# Minibinder design against an EthD family reductase

Target, an EthD family reductase: MYKLVIIVPRQSVIHSLQEHWPKFLHLAERMPGLVRESHTRPHTYLYGMQRLELIQEFYFPDLPALEAALLSDVGQAAGSMLQEITGGRVTVLIAEHMEASLPIEATDAA

Starting 78-residue minibinder: SSEATRREAYEALEDPEKMRLLLRVLSFLGMAPVAEVMEVLEESASGSSSSREAARAIVERALRRQDEREREVEAALQ

All structures and binding outcomes here are predictions, with no experimental measurements behind them.

(1) F28Y makes computed binding go down sharply from the starting design. The binder's F28, in helix 2, lies against target L4, L70, G75 and G79, a surface of leucines and small glycines that suits a nonpolar ring. Tyrosine adds only a hydroxyl, which may lack room or a hydrogen-bond partner there, but the variant cannot be placed reliably on the target.

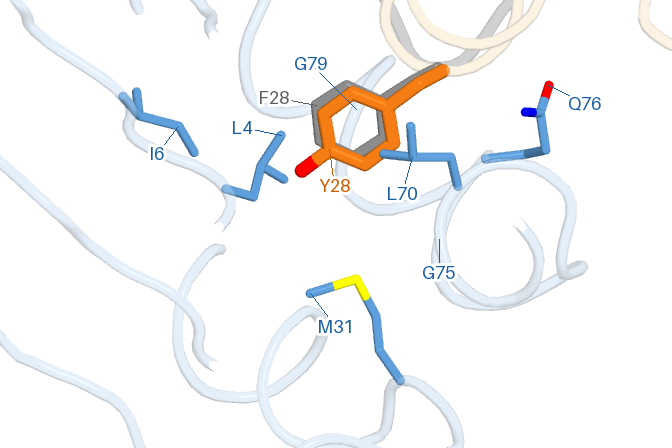
F28Y near target L4, L70, G75 and G79, with the old side chain in gray, the new one in orange and target residues in blue. The close-ups each come from a single predicted structure, whose polar contacts are dashed; the discussion ignores those that don't recur across predictions.

(2) With F28Y+L77F, the modelled interaction gets much weaker. The binder's L77, at the end of helix 4, only grazes target S12 and V13. A larger side chain there does not make up for tyrosine at position 28, and the binding geometry is again uncertain.

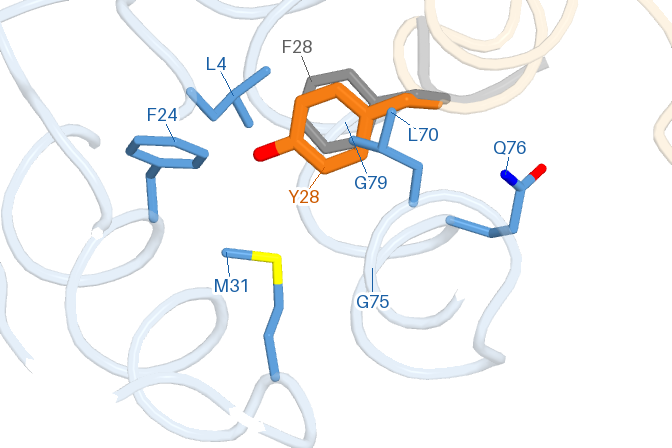
F28Y among target L4, F24, L70, G75 and G79.

(3) Q66F+R69M is predicted to impair binding severely. In binder helix 4, Q66 hydrogen-bonds to target Q83, while R69 brushes target Q83, E84 and G87. Phenylalanine cannot keep that bond, a plausible cost, but with paired replacements and no dependable model of the complex, the cause stays open.

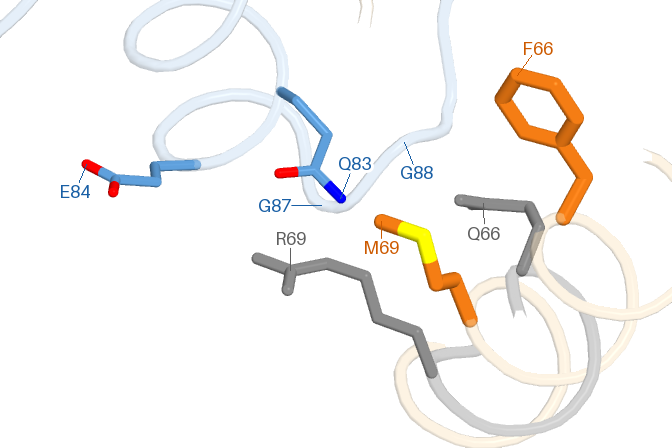
Q66F+R69M beside target Q83, E84, G87 and G88.

(4) L21F gives a far lower predicted affinity. The binder's L21, in helix 2, rests on target E67 and I94. A rigid ring may be too bulky for the space that leucine fills, although the variant's placement is too uncertain to show a clash.

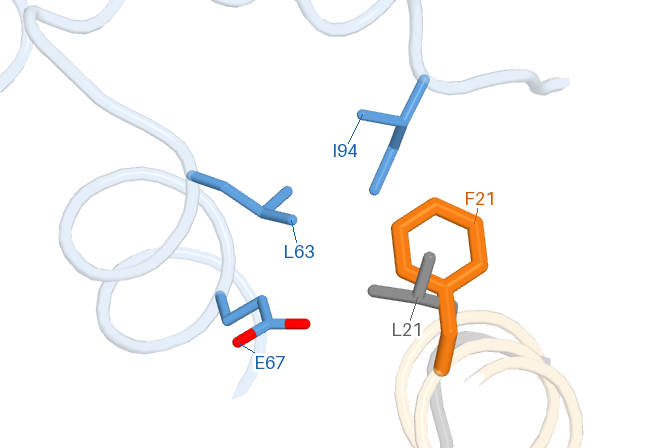
L21F with target L63, E67 and I94.

(5) E42A+Q66Y underperforms in silico. The binder's E42, in helix 3, has no lasting contact with the target, whereas Q66 again trades its amide, the partner of target Q83, for a ring. That makes position 66 the likelier cause, though no clear binding mode emerges. The starting sequence remains the working design.

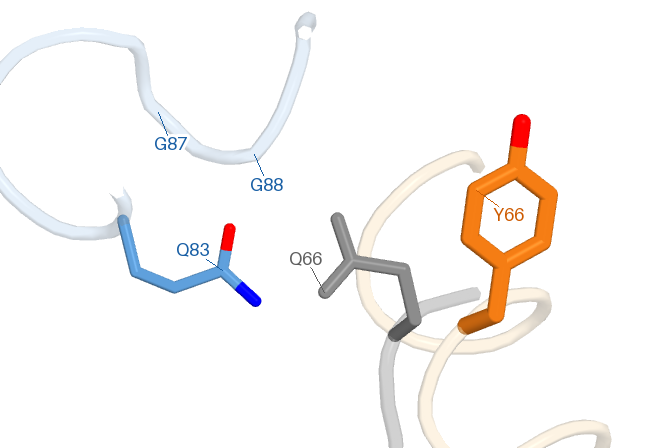
Q66Y near target Q83, G87 and G88.

(6) R24I makes computed binding go up sharply. At this helix 2 position, isoleucine touches the same target residues as arginine: E67, L70 and L71. A compact hydrophobic side chain probably suits the leucines better than a long, charged one. Binder L21 also reaches target L63 and binder M38 reaches target L71, while binder S27 loses its backbone hydrogen bond to target Q76. R24I is carried forward.

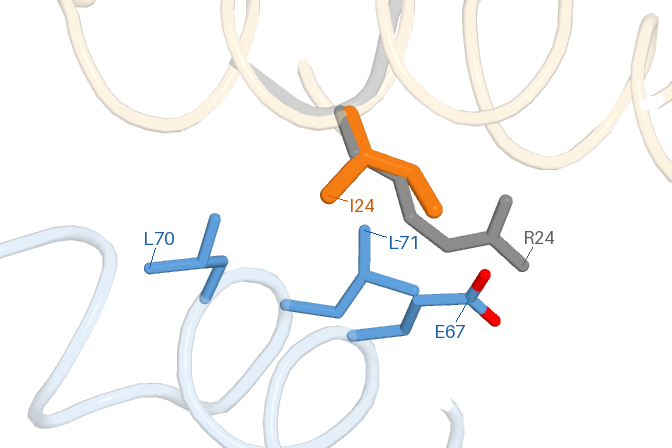
R24I against target E67, L70 and L71.

(7) For F28H+L29I, predicted affinity is much lower than for the new working design. Binder H28 hydrogen-bonds to the backbone of target G75 but loses phenylalanine's contacts with target L4 and L82. Next to it, binder residue 29 shifts from target V92 to Q83. Both replacements give up hydrophobic packing, so either could be responsible.

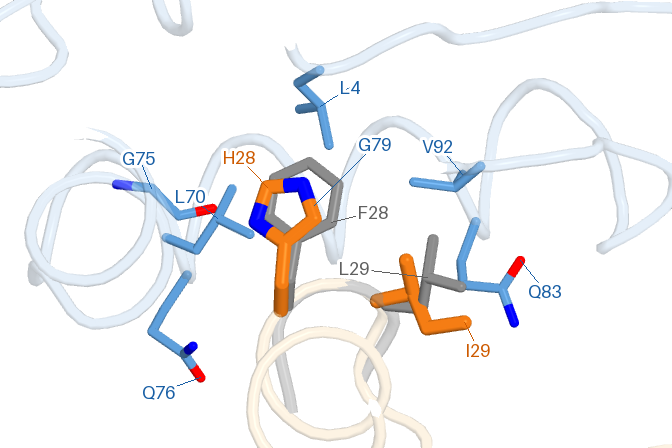
F28H+L29I with target L4, L70, G75, G79, Q83 and V92.

(8) L21F+F28L underperforms by a wide margin in silico. Binder F21 keeps leucine's partners and adds target L66. Binder L28 retains target L70 and G79 but no longer reaches L4, G75 or L82. This suggests that position 28 needs the ring's size and shape as well as hydrophobicity, though L21F, already unfavorable alone, may share the blame.

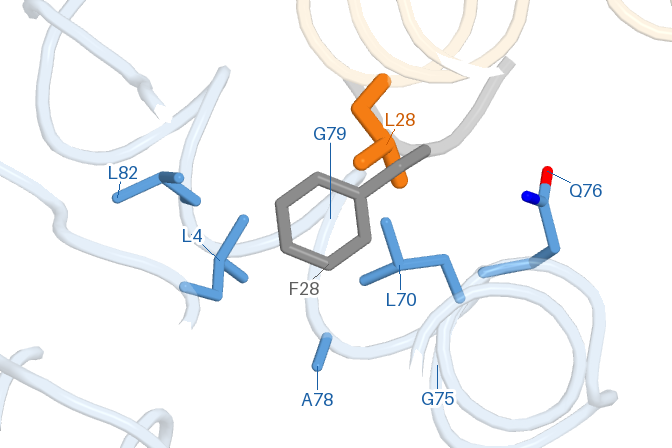
F28L among target L4, L70, G75, G79 and L82.

(9) V34Q+M38L leaves computed binding about level. In binder helix 3, Q34 keeps valine's contact with target Q76 and adds a hydrogen bond to the backbone of target L71. Binder L38 leans on that same leucine, as methionine does. The new bond may only repay the cost of taking an amide out of water. Neither replacement is kept.

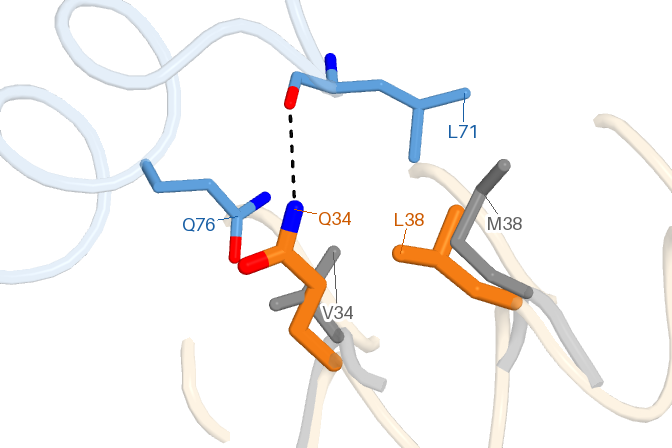
V34Q+M38L beside target L71 and Q76.

(10) V34R+R69I is predicted to improve binding. Binder R34 lies along target L71 and Q76, hydrogen-bonds to the L71 backbone and forms a salt bridge with target D73. Binder residue 69 moves from target Q83 to G88. The charge pair, which glutamine could not offer, is a plausible source of the gain, but the replacements are not tested separately. Both enter the working design.

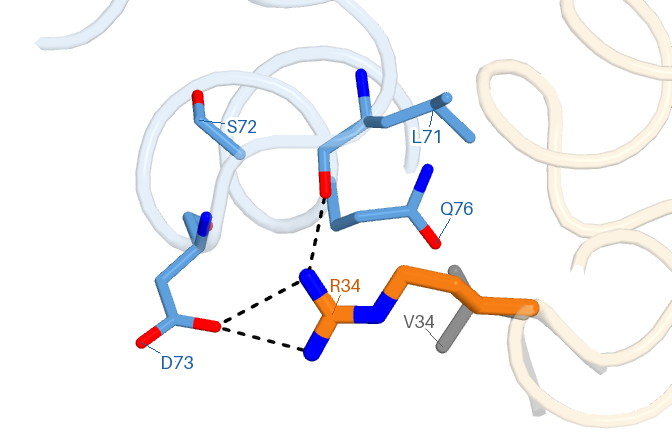
V34R with target L71, S72, D73 and Q76.

(11) F28R makes the modelled interaction far weaker. The binder's F28 is enclosed by target L4, L70, G75, G79 and L82, none of which can balance a positive charge. With arginine there is no trustworthy bound arrangement, consistent with the loss of a nonpolar anchor.

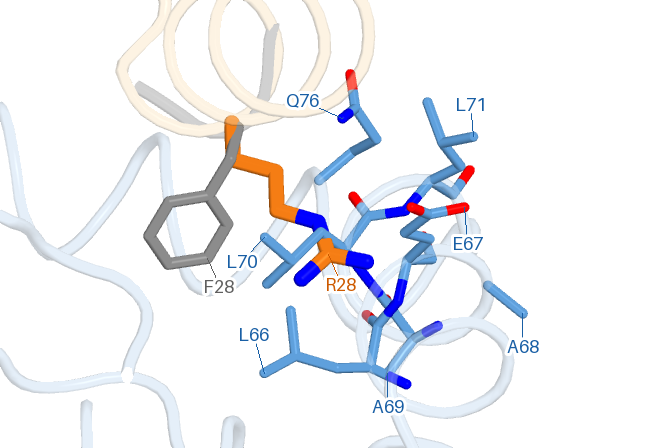
F28R, with the variant laid onto the earlier design's pose, near target E67, L70, L71 and Q76.

(12) After R20K, predicted affinity is essentially unchanged. The binder's R20, in helix 2, both rests against target E67 and forms a salt bridge with it. Lysine keeps only the salt bridge, so the extra packing appears to matter little. The working design retains R20.

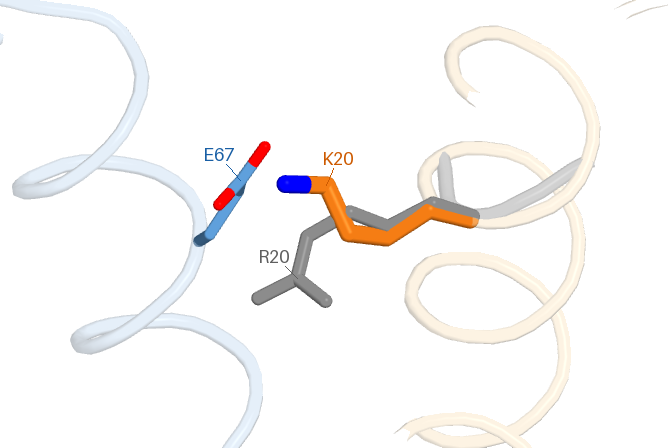
R20K opposite target E67.

(13) Computed binding goes down with I24Y+L77F. Binder Y24 still touches target E67 and L71 but loses L70, perhaps because the ring cannot settle where isoleucine does. Binder F77 now meets target V13. Contacts shift elsewhere too, including new hydrogen bonds from binder S27 to target Q76 and from binder Q66 to the backbone of target G88, yet these bring no net gain. The variant is set aside.

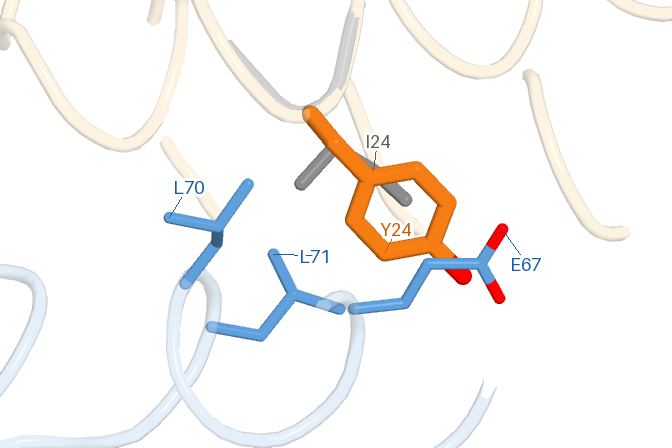
I24Y against target E67, L70 and L71.

(14) S1A+M31L outperforms the working design in silico. Both are binder loop positions, and their own contacts do not explain the result: before and after, residue 1 has no stable partner and residue 31 only skims target Q83. The effect may be indirect. Binder F28 gains a backbone-to-backbone hydrogen bond with target S80, and binder Q66 bonds to target Q83 and the G88 backbone, while binder V25, I69 and V73 each lose some packing. Both replacements are carried forward.

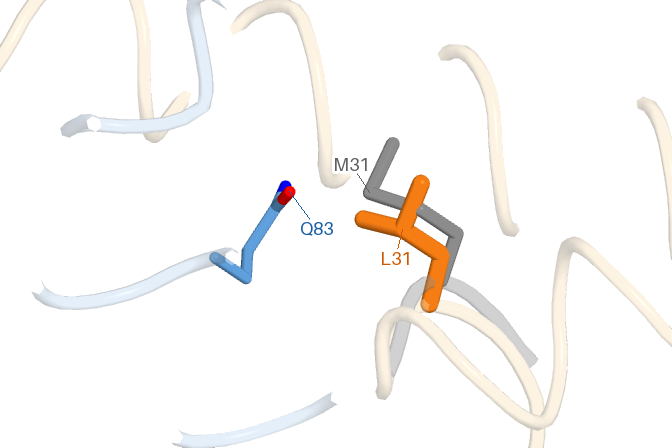
M31L near target Q83.

(15) R20H+G30N has little effect on the modelled interaction. Binder H20 hydrogen-bonds to target E67 in place of the salt bridge, and N30, in a binder loop, makes fuller contact with target S80 than glycine does. Target Q83 exchanges its bond with binder Q66 for one with the backbone of binder L29, and the bond from binder F28 to target S80 disappears. Gains and losses may cancel, and neither replacement is adopted.

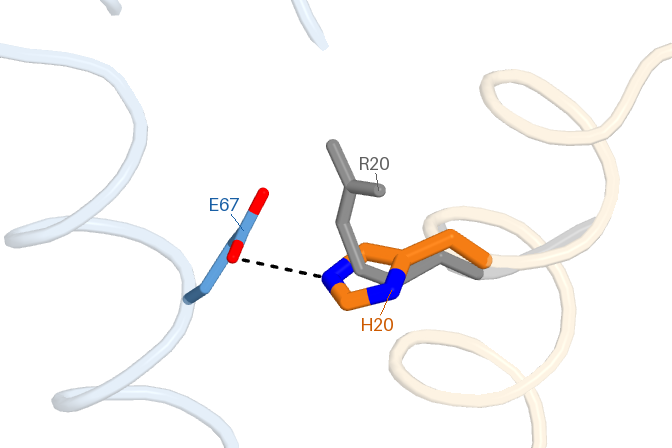
R20H beside target E67.

(16) With I24T, computed binding holds roughly steady. Binder T24 keeps target L70 and L71 but loses E67, and binder F28 again loses its bond to target S80. Threonine is short and beta-branched like isoleucine, which suggests that shape matters more here than a fully nonpolar side chain. I24 stays.

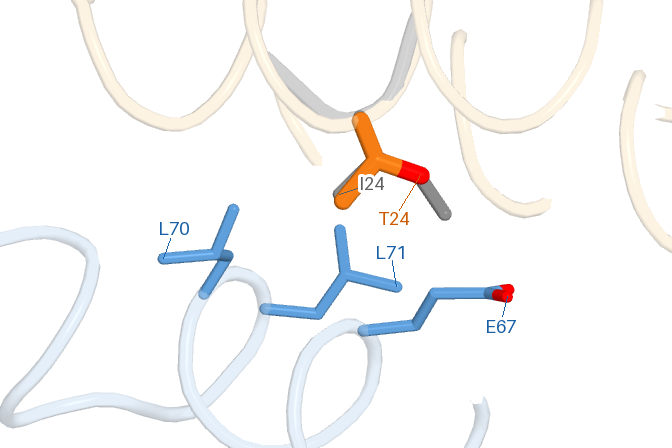
I24T with target E67, L70 and L71.

(17) E17Q+S27T performs about as well as the working design in silico. In binder helix 2, residue 17 stays at the fringe, near target L63. Binder T27 preserves serine's hydroxyl and both its backbone and side-chain hydrogen bonds to target Q76, which probably explains the tolerance. The working design is unchanged.

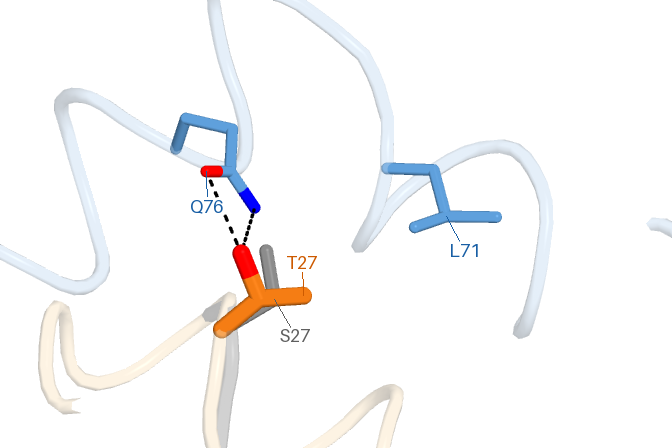
S27T near target L71 and Q76.

(18) Predicted affinity is lower for I24K+R34W. Binder K24 gains a salt bridge with target E67 but lets go of L70. Binder W34 keeps the hydrogen bond to the target L71 backbone, while losing the packing on L71 and the salt bridge with D73. The new charge pair seems not to cover these losses, though neither replacement can be singled out. Both are dropped.

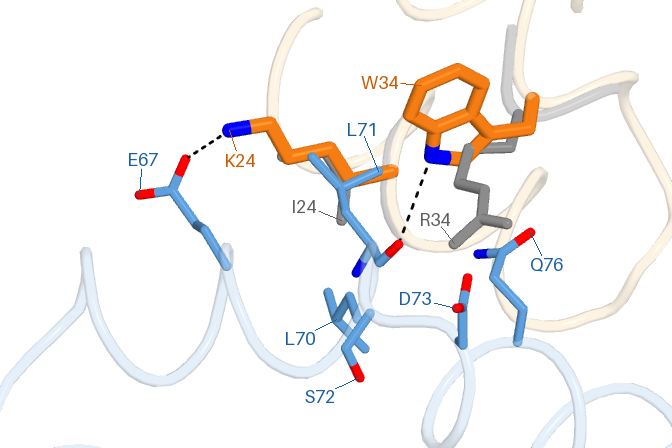
I24K+R34W with target E67, L70, L71, D73 and Q76.

(19) E17Q+R20V is predicted to leave binding much the same. Binder Q17 has no persistent target contact, and V20 only grazes target E67, without arginine's salt bridge. That bridge therefore looks dispensable, in line with the similar result for the histidine variant. The replacements are not kept.

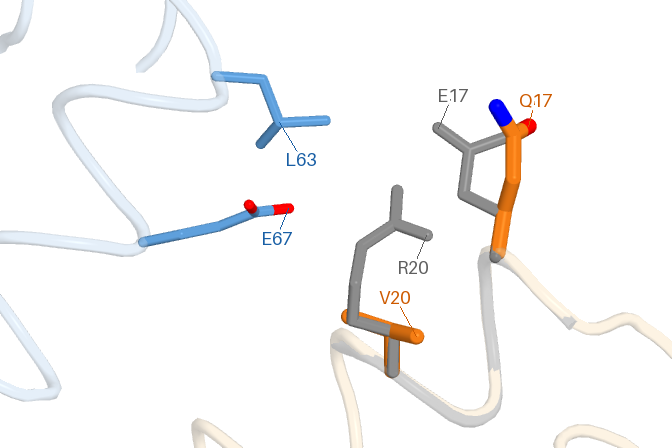
E17Q+R20V near target L63 and E67.

The best design overall is variant 14, which carries S1A+R24I+M31L+V34R+R69I. Its interface is modelled with confidence, and its predicted binding is far stronger than that of the starting design.

Final sequence: ASEATRREAYEALEDPEKMRLLLIVLSFLGLAPRAEVMEVLEESASGSSSSREAARAIVERALRRQDEIEREVEAALQ

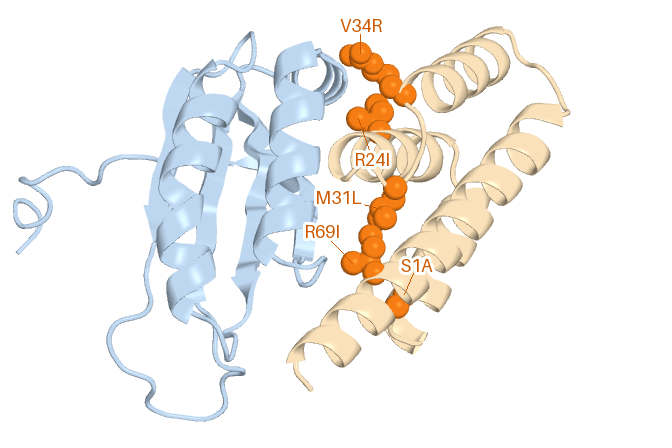
The final complex, with the target in pale blue, the binder in pale orange and side chains that differ from the start as orange spheres.

The predictions favor a binder whose helix 2 fits closely on the target's nonpolar surface. Phenylalanine at binder position 28 appears to be the anchor, against target L4, L70, G75, G79 and L82. Position 24 does best with a short, branched side chain, isoleucine or threonine, on target L70 and L71, and R24I is the only gain traced to a single replacement. Aliphatic binder residues complete the patch, with L21 on target L63, E67 and I94, and V25 and L29 on target V92.

Around this core, the favored designs have a small hydroxyl side chain at binder position 27 for target Q76, glutamine at 66 for target Q83 and G88, and arginine at 34 for target D73 and the L71 backbone. The benefit of V34R is seen only together with R69I, and that of M31L only with S1A. Binder positions 17 and 20 tolerate losing their charge.

The predictions argue against replacing binder F28, since every variant with tyrosine, histidine, leucine or arginine there fares far worse, and against phenylalanine at 21 or arginine at 24. On the weaker evidence of paired replacements, they also disfavor tyrosine or lysine at 24, tryptophan at 34 and aromatic rings at 66. An added hydrogen bond or salt bridge is not expected to make up for lost packing in the core.